User: The target is a ProQ/FINO family protein from the Rhizobium/Agrobacterium group: MRTLRNSRKFKIYKQARRELTTRFPSAFPRSGKRPALKVGILEDIRSAGELRISMTSCRRFLSIWTRSTAYLVNMTAGKPRVGLDGCQAGCVSDGHHREARATLTRRKSAKGKAAHLIEDFNS

The starting minibinder is: QSLAEEAKEALDEYEKSGDPAKLADFREAFKNFIATGFVMDPEDAKLFTDAVDTLKDPAILKSLFKIALDYLGIHV

Co-folded model of the target and the binder:
């Protein structure tokens, strides 16, 4: 059950990603850097309408998308947030910048520790 | 109960019993935990998953699990 549910959740995420990257490519590029997004962008998605996926699916997509390393890197890059059309829509606060940096540092440290552990016991 | 908690429980059961079957249960629970987040970058998830399959020493696997929890910012 859990494996089947996880597979279904992954398929739902991919469906949402495909639709949102097609509908709003400036906010959700298919490749490359993931720009920092407008605070409240989920409500803009709701207001745009005409989506085949639910708002619950959009919320789950955003939760995964905005916690990715690719997104967090852009949160620390000193660039403005963008709305659905790619236009500037606010800024990344000092608090959000520091939180993104702390997360990236923690992930880099964990990867280094894992790689070191694997090298020491590579058989 | 979360997948991180399931993996922790499986590890605890192995540490109580020393049973190789319980260690296998921990490896599986650990891999399931990695797969659920989708937050971990694909290359990082592969790093941890491959390591779970390769590393034989249970103490080292425990250390790897703690590192994966730290990566995800999870405490159990």
């Amino acid at each position: 059950m859990r494996t089947l549910r996880n597979s279904r959740k992954f398929k739902i995420y991919k469906q949402a990603r495909r639709e949102l990257t097609t509908r709003f490519p400036s906010a959700f590029p298919r490749s490359g850097k993931r720009p920092a997004l407008k605070v409240g962008i989920l409500e803009d998605i709701r207001s745009a309408g005409e989506l085949r996926i639910s708002m619950t699916s959009c919320r789950r997509f955003l939760s995964i998308w905005t916690r990715s390393t690719a997104y967090l890197v852009n949160m620390t890059a000193g660039k403005p947030r963008v709305g659905l059309d790619g236009c500037q829509a606010g800024c990344v606060s000092d608090g959000h910048h520091r939180e993104a940096r702390a997360t990236l540092t923690r992930r880099k440290s964990a990867k280094g520790k894992a790689a070191h552990l694997i090298e020491d016991f590579n058989s | 109960q979360s997948l991180a908690e399931e993996a922790k429980e499986a590890l605890d059961e192995y540490e109580k019993s020393g049973d190789p079957a319980k260690l296998a249960d921990f490896r599986e629970a650990f891999k399931n935990f990695i797969a659920t987040g989708f937050v971990m970058d694909p290359e990082d998830a592969k790093l941890f998953t491959d390591a779970v399959d390769t590393l034989k020493d249970p103490a080292i696997l425990k250390s790897l699990f703690k590192i994966a929890l730290d990566y995800l910012g999870i405490h159990v």

Where does it sit?

Reply: Binder helices 3 and 4 lie along the target's helix from R106 to F121. Binder helix 2 and the following loop meet target N6, F10, I64, R67 and T69. All structures and binding effects here are computed, with no measurement behind them.

User: Binder F38, in that loop, touches target F10 and I64, and L47, in helix 3, touches target I118. Would swapping the start for F38M+L47F improve our hit?

Reply: No, it's predicted to be a lateral change. M38 adds target K9 and Y13, and F47 adds target K111, A114 and A115. Both positions stay hydrophobic, and their wider reach brings no evident benefit. The start remains the running best.

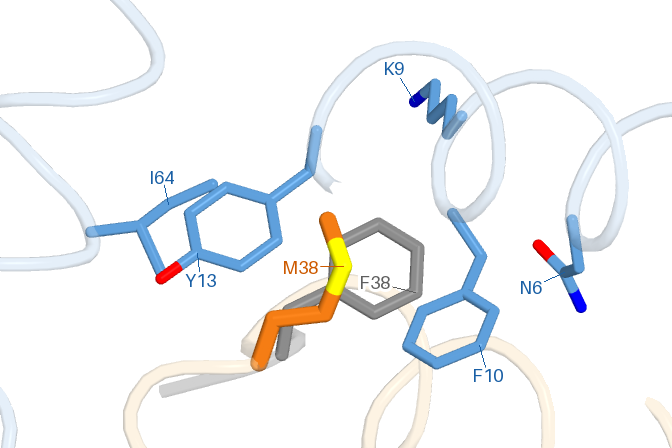
F38M, with the old side chain gray, the new one orange, and target N6, K9, F10, Y13 and I64 blue. Throughout, dashed lines are the polar contacts of just the one model drawn; the discussion ignores those that don't recur across predictions.

User: Binder Y71, in helix 4, rests against target R107, A110 and K111. Is the Y71D design a tighter or a looser binder?

Reply: Far looser, by prediction, with no reliable bound arrangement. Aspartate might seem suited to these basic neighbours, but the ring probably matters for covering alanine and the hydrocarbon stems of arginine and lysine.

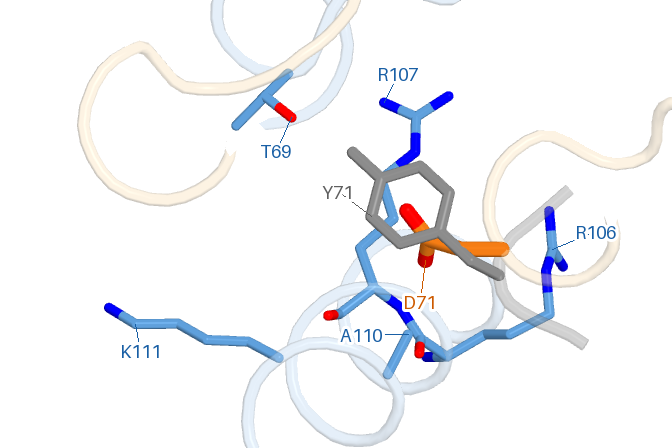
Y71D with target R106, R107, A110 and K111.

User: Binder T36, in helix 2, touches target N6. Would you expect T36I to loosen the hold?

Reply: No, the predicted hold is about the same. The binder shifts, bringing I36 against target F10 and binder M40 against target I64 and S68, while binder F38 leaves target F10 and I64. The gains and losses may cancel.

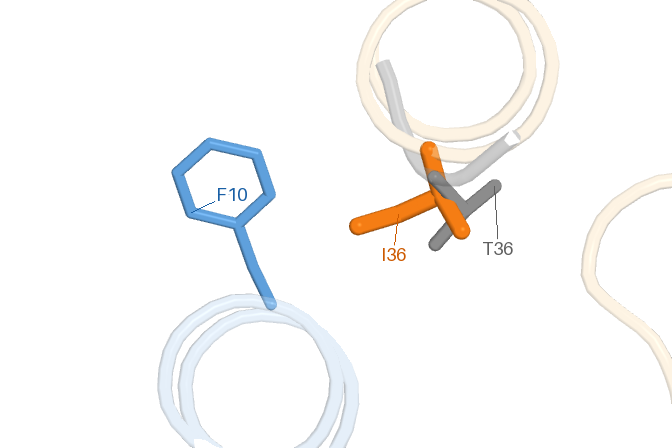
T36I beside target F10, with the old binder laid onto the new pose.

User: Binder L3, in helix 1, only grazes target R2 and N6, and loop residue D57 has no lasting contact. Does L3A+D57G do anything to binding at all?

Reply: Yes, it strengthens predicted binding and becomes the running best. Neither new residue holds the target steadily. Elsewhere, binder T36 gains a hydrogen bond to target N6, and binder L47 trades target I118 for K111 and A114. The effect looks indirect, and neither change can be credited alone.

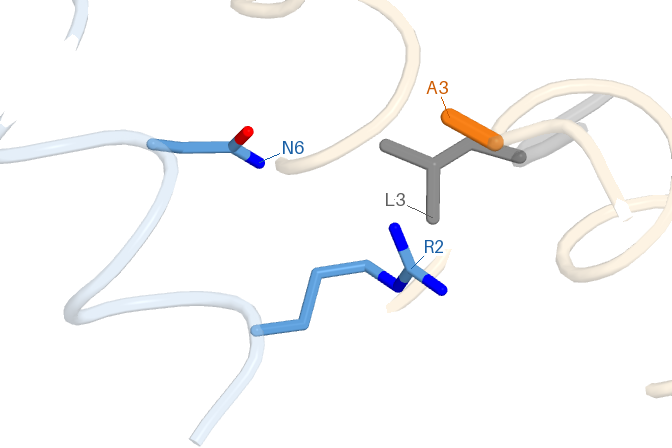
L3A near target R2 and N6.

User: Binder F38 now touches target K9, F10 and I64, while I67, in helix 4, meets target A110, K113, A114 and L117. Is binding gained or reduced with F38S+I67E?

Reply: Greatly reduced in the prediction, and no convincing complex emerges. Putting polar groups on both patches probably removes too much hydrophobic packing, though either change could dominate.

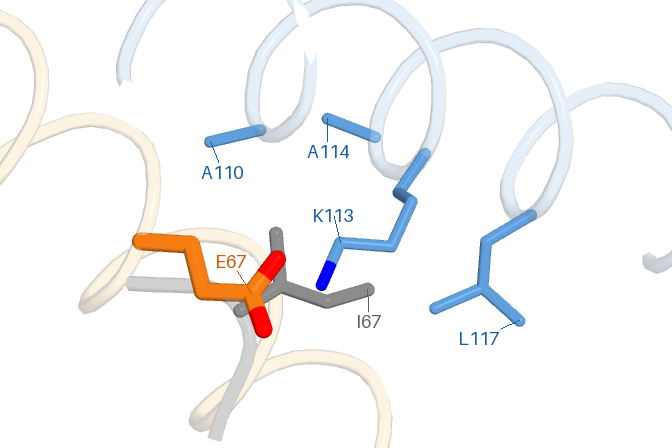
I67E with target A110, K113, A114 and L117.

User: Binder S63, in helix 4, touches target L117, and loop residue G73 brushes target R106. Would S63G+G73A improve on the running best?

Reply: No, it's a sideways step in the prediction. G63 hardly reaches target L117, and A73 still only brushes target R106. The serine's contact seems to contribute little.

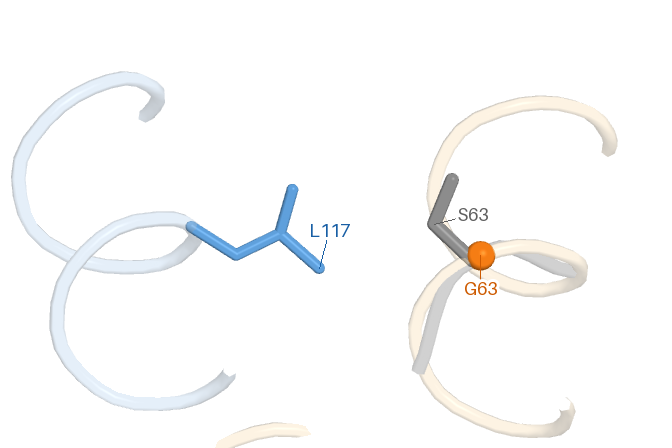
S63G beside target L117.

User: Back at binder F38, against target K9, F10 and I64, is F38M alone tighter or looser than the running best?

Reply: Neither; predicted affinity is about level. M38 keeps target F10 and I64 and exchanges K9 for Y13. A flexible hydrophobic chain can apparently stand in for the ring.

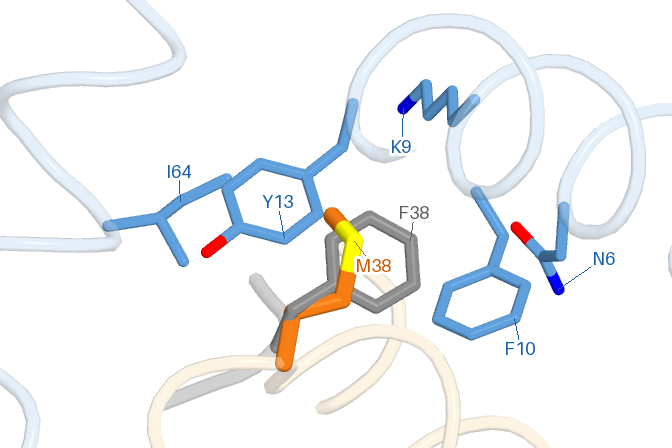
F38M among target K9, F10, Y13 and I64.

User: Binder N32, in helix 2, touches target R2 and hydrogen-bonds to target N6. Loop residue V39 leans on target R67. Would you expect N32Q+V39F to loosen the hold?

Reply: No, the modelled hold is essentially unchanged. Q32 hydrogen-bonds to target T3 instead, and F39 settles against target I64. Each larger side chain finds a chemically suitable partner, seemingly an even trade.

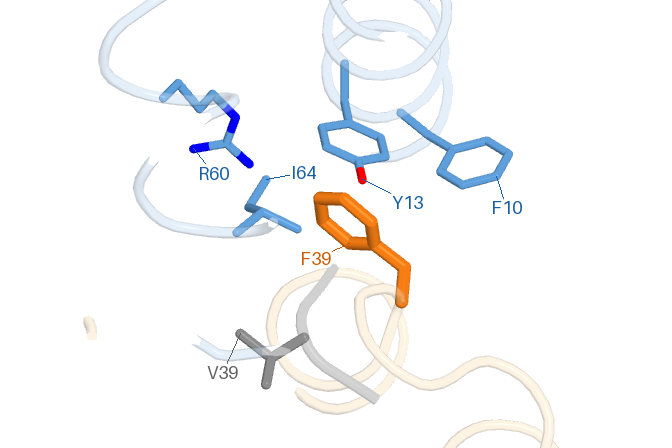
V39F with target F10, Y13, R60 and I64, the old binder overlaid on the new pose.

User: In helix 4, binder L64 lightly touches target A114 and L117, and Y71 covers target R107, A110 and K111. Does L64R+Y71F affect binding?

Reply: Yes, it sharply weakens predicted binding, leaving no trustworthy placement. Arginine may force a charge into hydrophobic surroundings, or the tyrosine hydroxyl may matter. This design cannot separate the two.

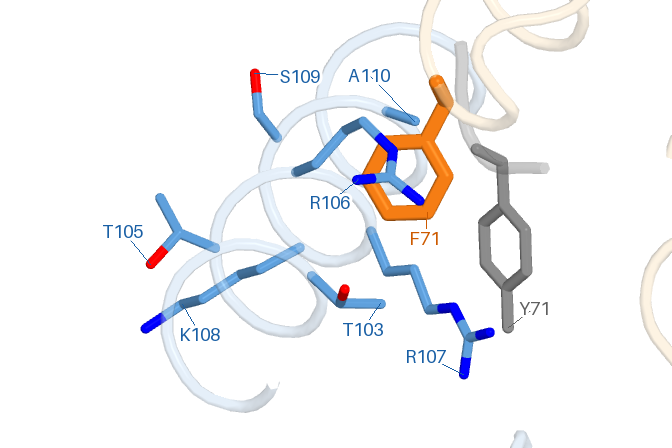
Y71F near target R106, R107 and A110, with the variant laid onto the earlier design's pose.

User: Binder I67 lies against target A110, K113, A114 and L117, while L72, also in helix 4, skims target R106. Is binding gained or reduced with I67R+L72E?

Reply: Neither, as computed. The binder's new arginine keeps target K113 and A114, and E72 forms a salt bridge with target R67, while binder E6 loses its bridge to target R2. Arginine's long stem may partly replace isoleucine, or the new bridge may offset a loss.

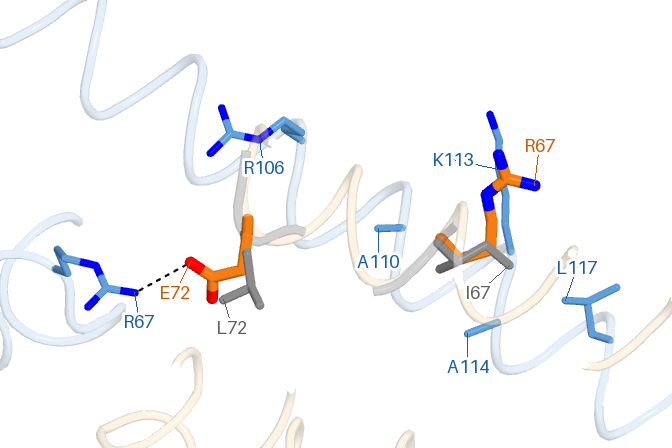
I67R+L72E with target R67, R106, A110, K113, A114 and L117.

User: Binder L47 touches target K111 and A114. Would moving to the L47I design improve our hit?

Reply: No, the prediction is a lateral change. I47 meets the same residues, so these similarly sized hydrophobic side chains look interchangeable here.

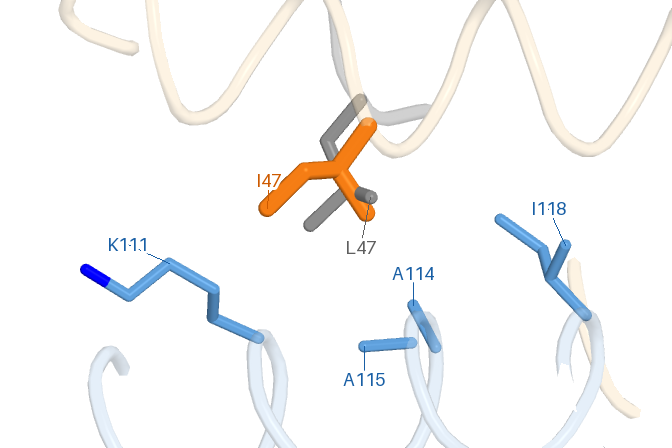
L47I with target K111, A114, A115 and I118.

User: Binder D41, in the loop before helix 3, hydrogen-bonds to target T69. Is D41N tighter or looser?

Reply: Neither; expected affinity roughly matches the running best. N41 has no persistent contact with the target, which suggests that the bond is dispensable in this design.

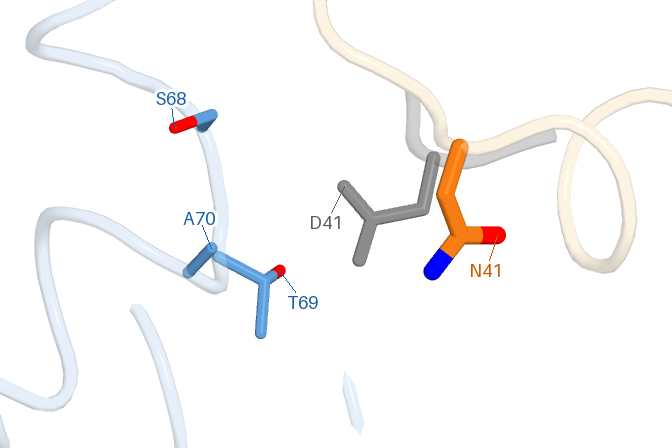
D41N beside target S68, T69 and A70.

User: Binder D44, in helix 3, lies against target K111 and forms a salt bridge with it. Would you expect D44N to loosen the hold?

Reply: No, it's predicted to tighten it greatly, and it joins L3A+D57G in the running best. N44 stays against target K111, now with a hydrogen bond. Binder V39 gains target F10 and I64, binder F38 leaves target K9 and F10, and binder T36 exchanges its bond to target N6 for a backbone hydrogen bond with target K9. The neutral amide may cost less to shield from water while letting the nearby loop settle differently.

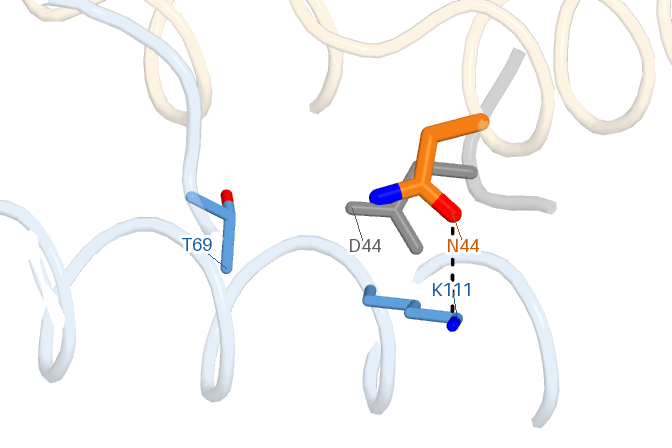
D44N with target T69 and K111.

User: Binder L47 now touches just target K111. Does L47F do anything here?

Reply: Yes, it weakens modelled binding. The ring adds target A114 and I118, but binder D41 loses its hydrogen bonding to target T69 and a salt bridge with target R107. The extra bulk may displace that loop. Since F38M+L47F is neutral in the starting design, the cost seems to depend on context.

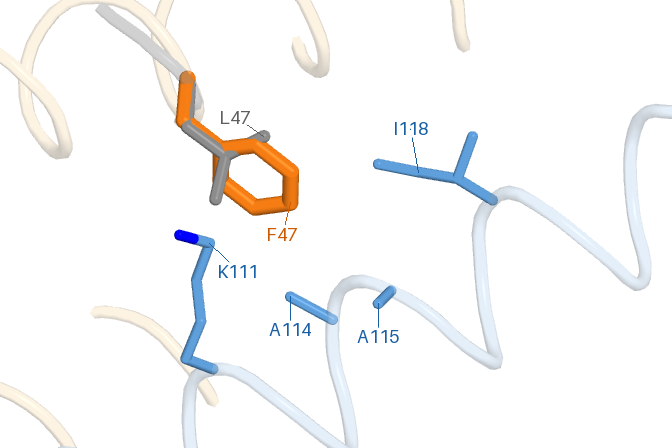
L47F among target K111, A114, A115 and I118.

User: Binder P42, at the start of helix 3, rests on target F10. Is binding gained or reduced with P42L?

Reply: Reduced, in the prediction. L42 keeps target F10 and adds L4 and R5, so the contacts don't explain the loss. Proline's rigidity may help shape the entry to this helix.

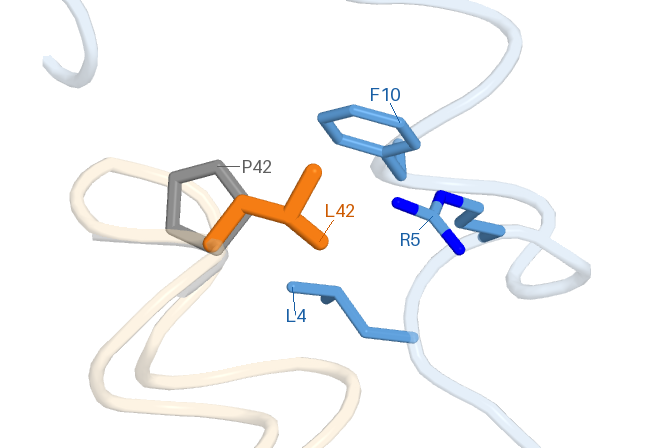
P42L with target L4, R5 and F10.

User: Binder Y71 now sits against target R107 and A110. Would swapping in Y71Q improve our hit?

Reply: No, it's a large predicted setback, with no dependable bound structure. Glutamine is uncharged and can hydrogen-bond, but probably cannot replace tyrosine's broad, flat surface.

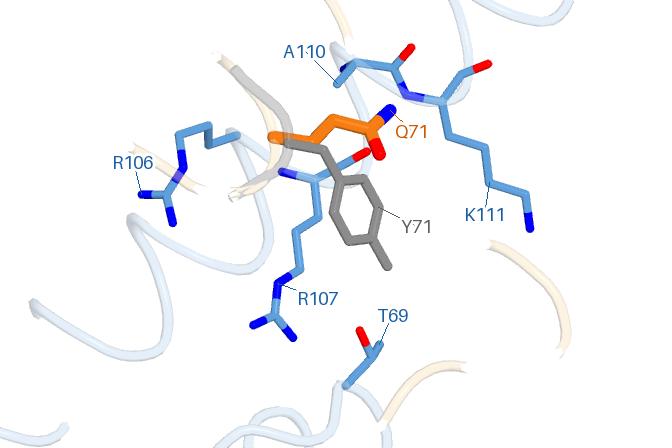
Y71Q near target R106, R107, A110 and K111, the variant overlaid on the earlier design's pose.

User: Binder K31, in helix 2, scarcely reaches target M1 and N6. Is K31R tighter or looser than the running best?

Reply: Neither; computed affinity is about the same. R31 lies against target M1 and hydrogen-bonds to the backbone of target R2. Contacts with a possibly mobile chain end may be worth little.

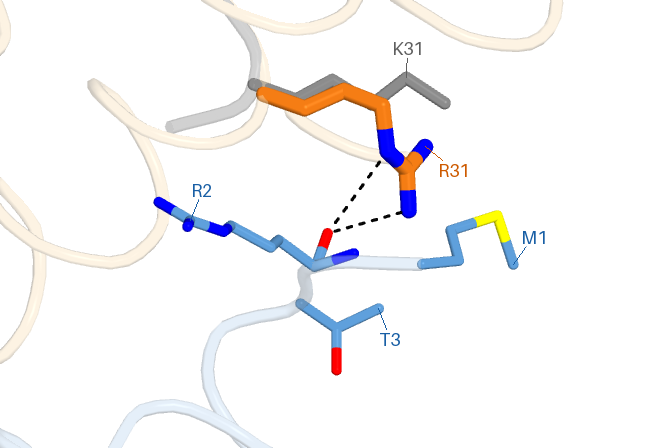
K31R beside target M1, R2 and T3.

User: Binder K31 has only those glancing contacts, and loop residue L55 touches target F121. Would you expect K31S+L55V to loosen the hold?

Reply: Yes, the predicted hold loosens. S31 makes no stable contact, and V55 still meets target F121. Despite new contacts elsewhere, binder T54 loses target F121 and binder S63 loses target L117. Shorter valine may fit this patch less well, or serine may destabilize helix 2; neither change is isolated.

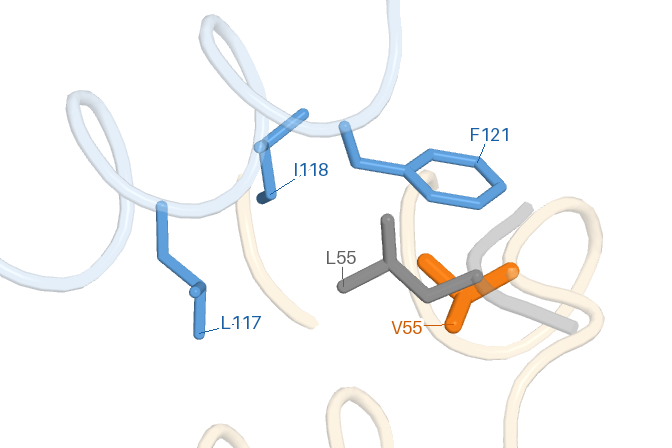
L55V with target L117, I118 and F121.

User: Which design comes out best overall?

Reply: L3A+D57G+D44N, which is predicted to bind far better than the start, with a confidently modelled interface: QSAAEEAKEALDEYEKSGDPAKLADFREAFKNFIATGFVMDPENAKLFTDAVDTLKGPAILKSLFKIALDYLGIHV

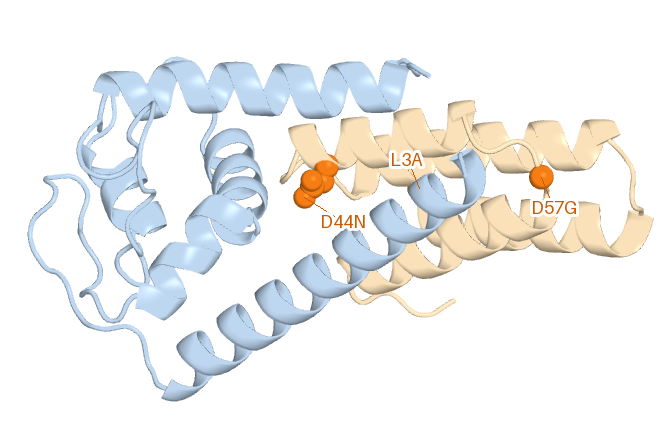
The final complex, with the target pale blue, the binder pale orange and side chains that differ from the start as orange spheres.

User: What does this target want from a binder?

Reply: The predictions favor a largely hydrophobic face along target A110, A114, L117, I118 and F121, supplied by binder F48, A51, L55, I60, L64 and I67. They favor tyrosine at binder 71, against target R107 and A110, and neutral asparagine over aspartate at 44, even though it faces target K111. Binder V39, M40 and P42 cover the patch around target F10 and I64, while binder D41 makes polar bonds to target T69 and R107. Alanine at binder 3 and glycine at 57 are favored as a pair, without steady contacts.

The predictions argue against aspartate or glutamine at binder 71 and, in the final design, leucine at 42 or phenylalanine at 47. They also disfavor F38S+I67E, L64R+Y71F and K31S+L55V as pairs. Larger side chains that simply reach more of the target bring no predicted gain here.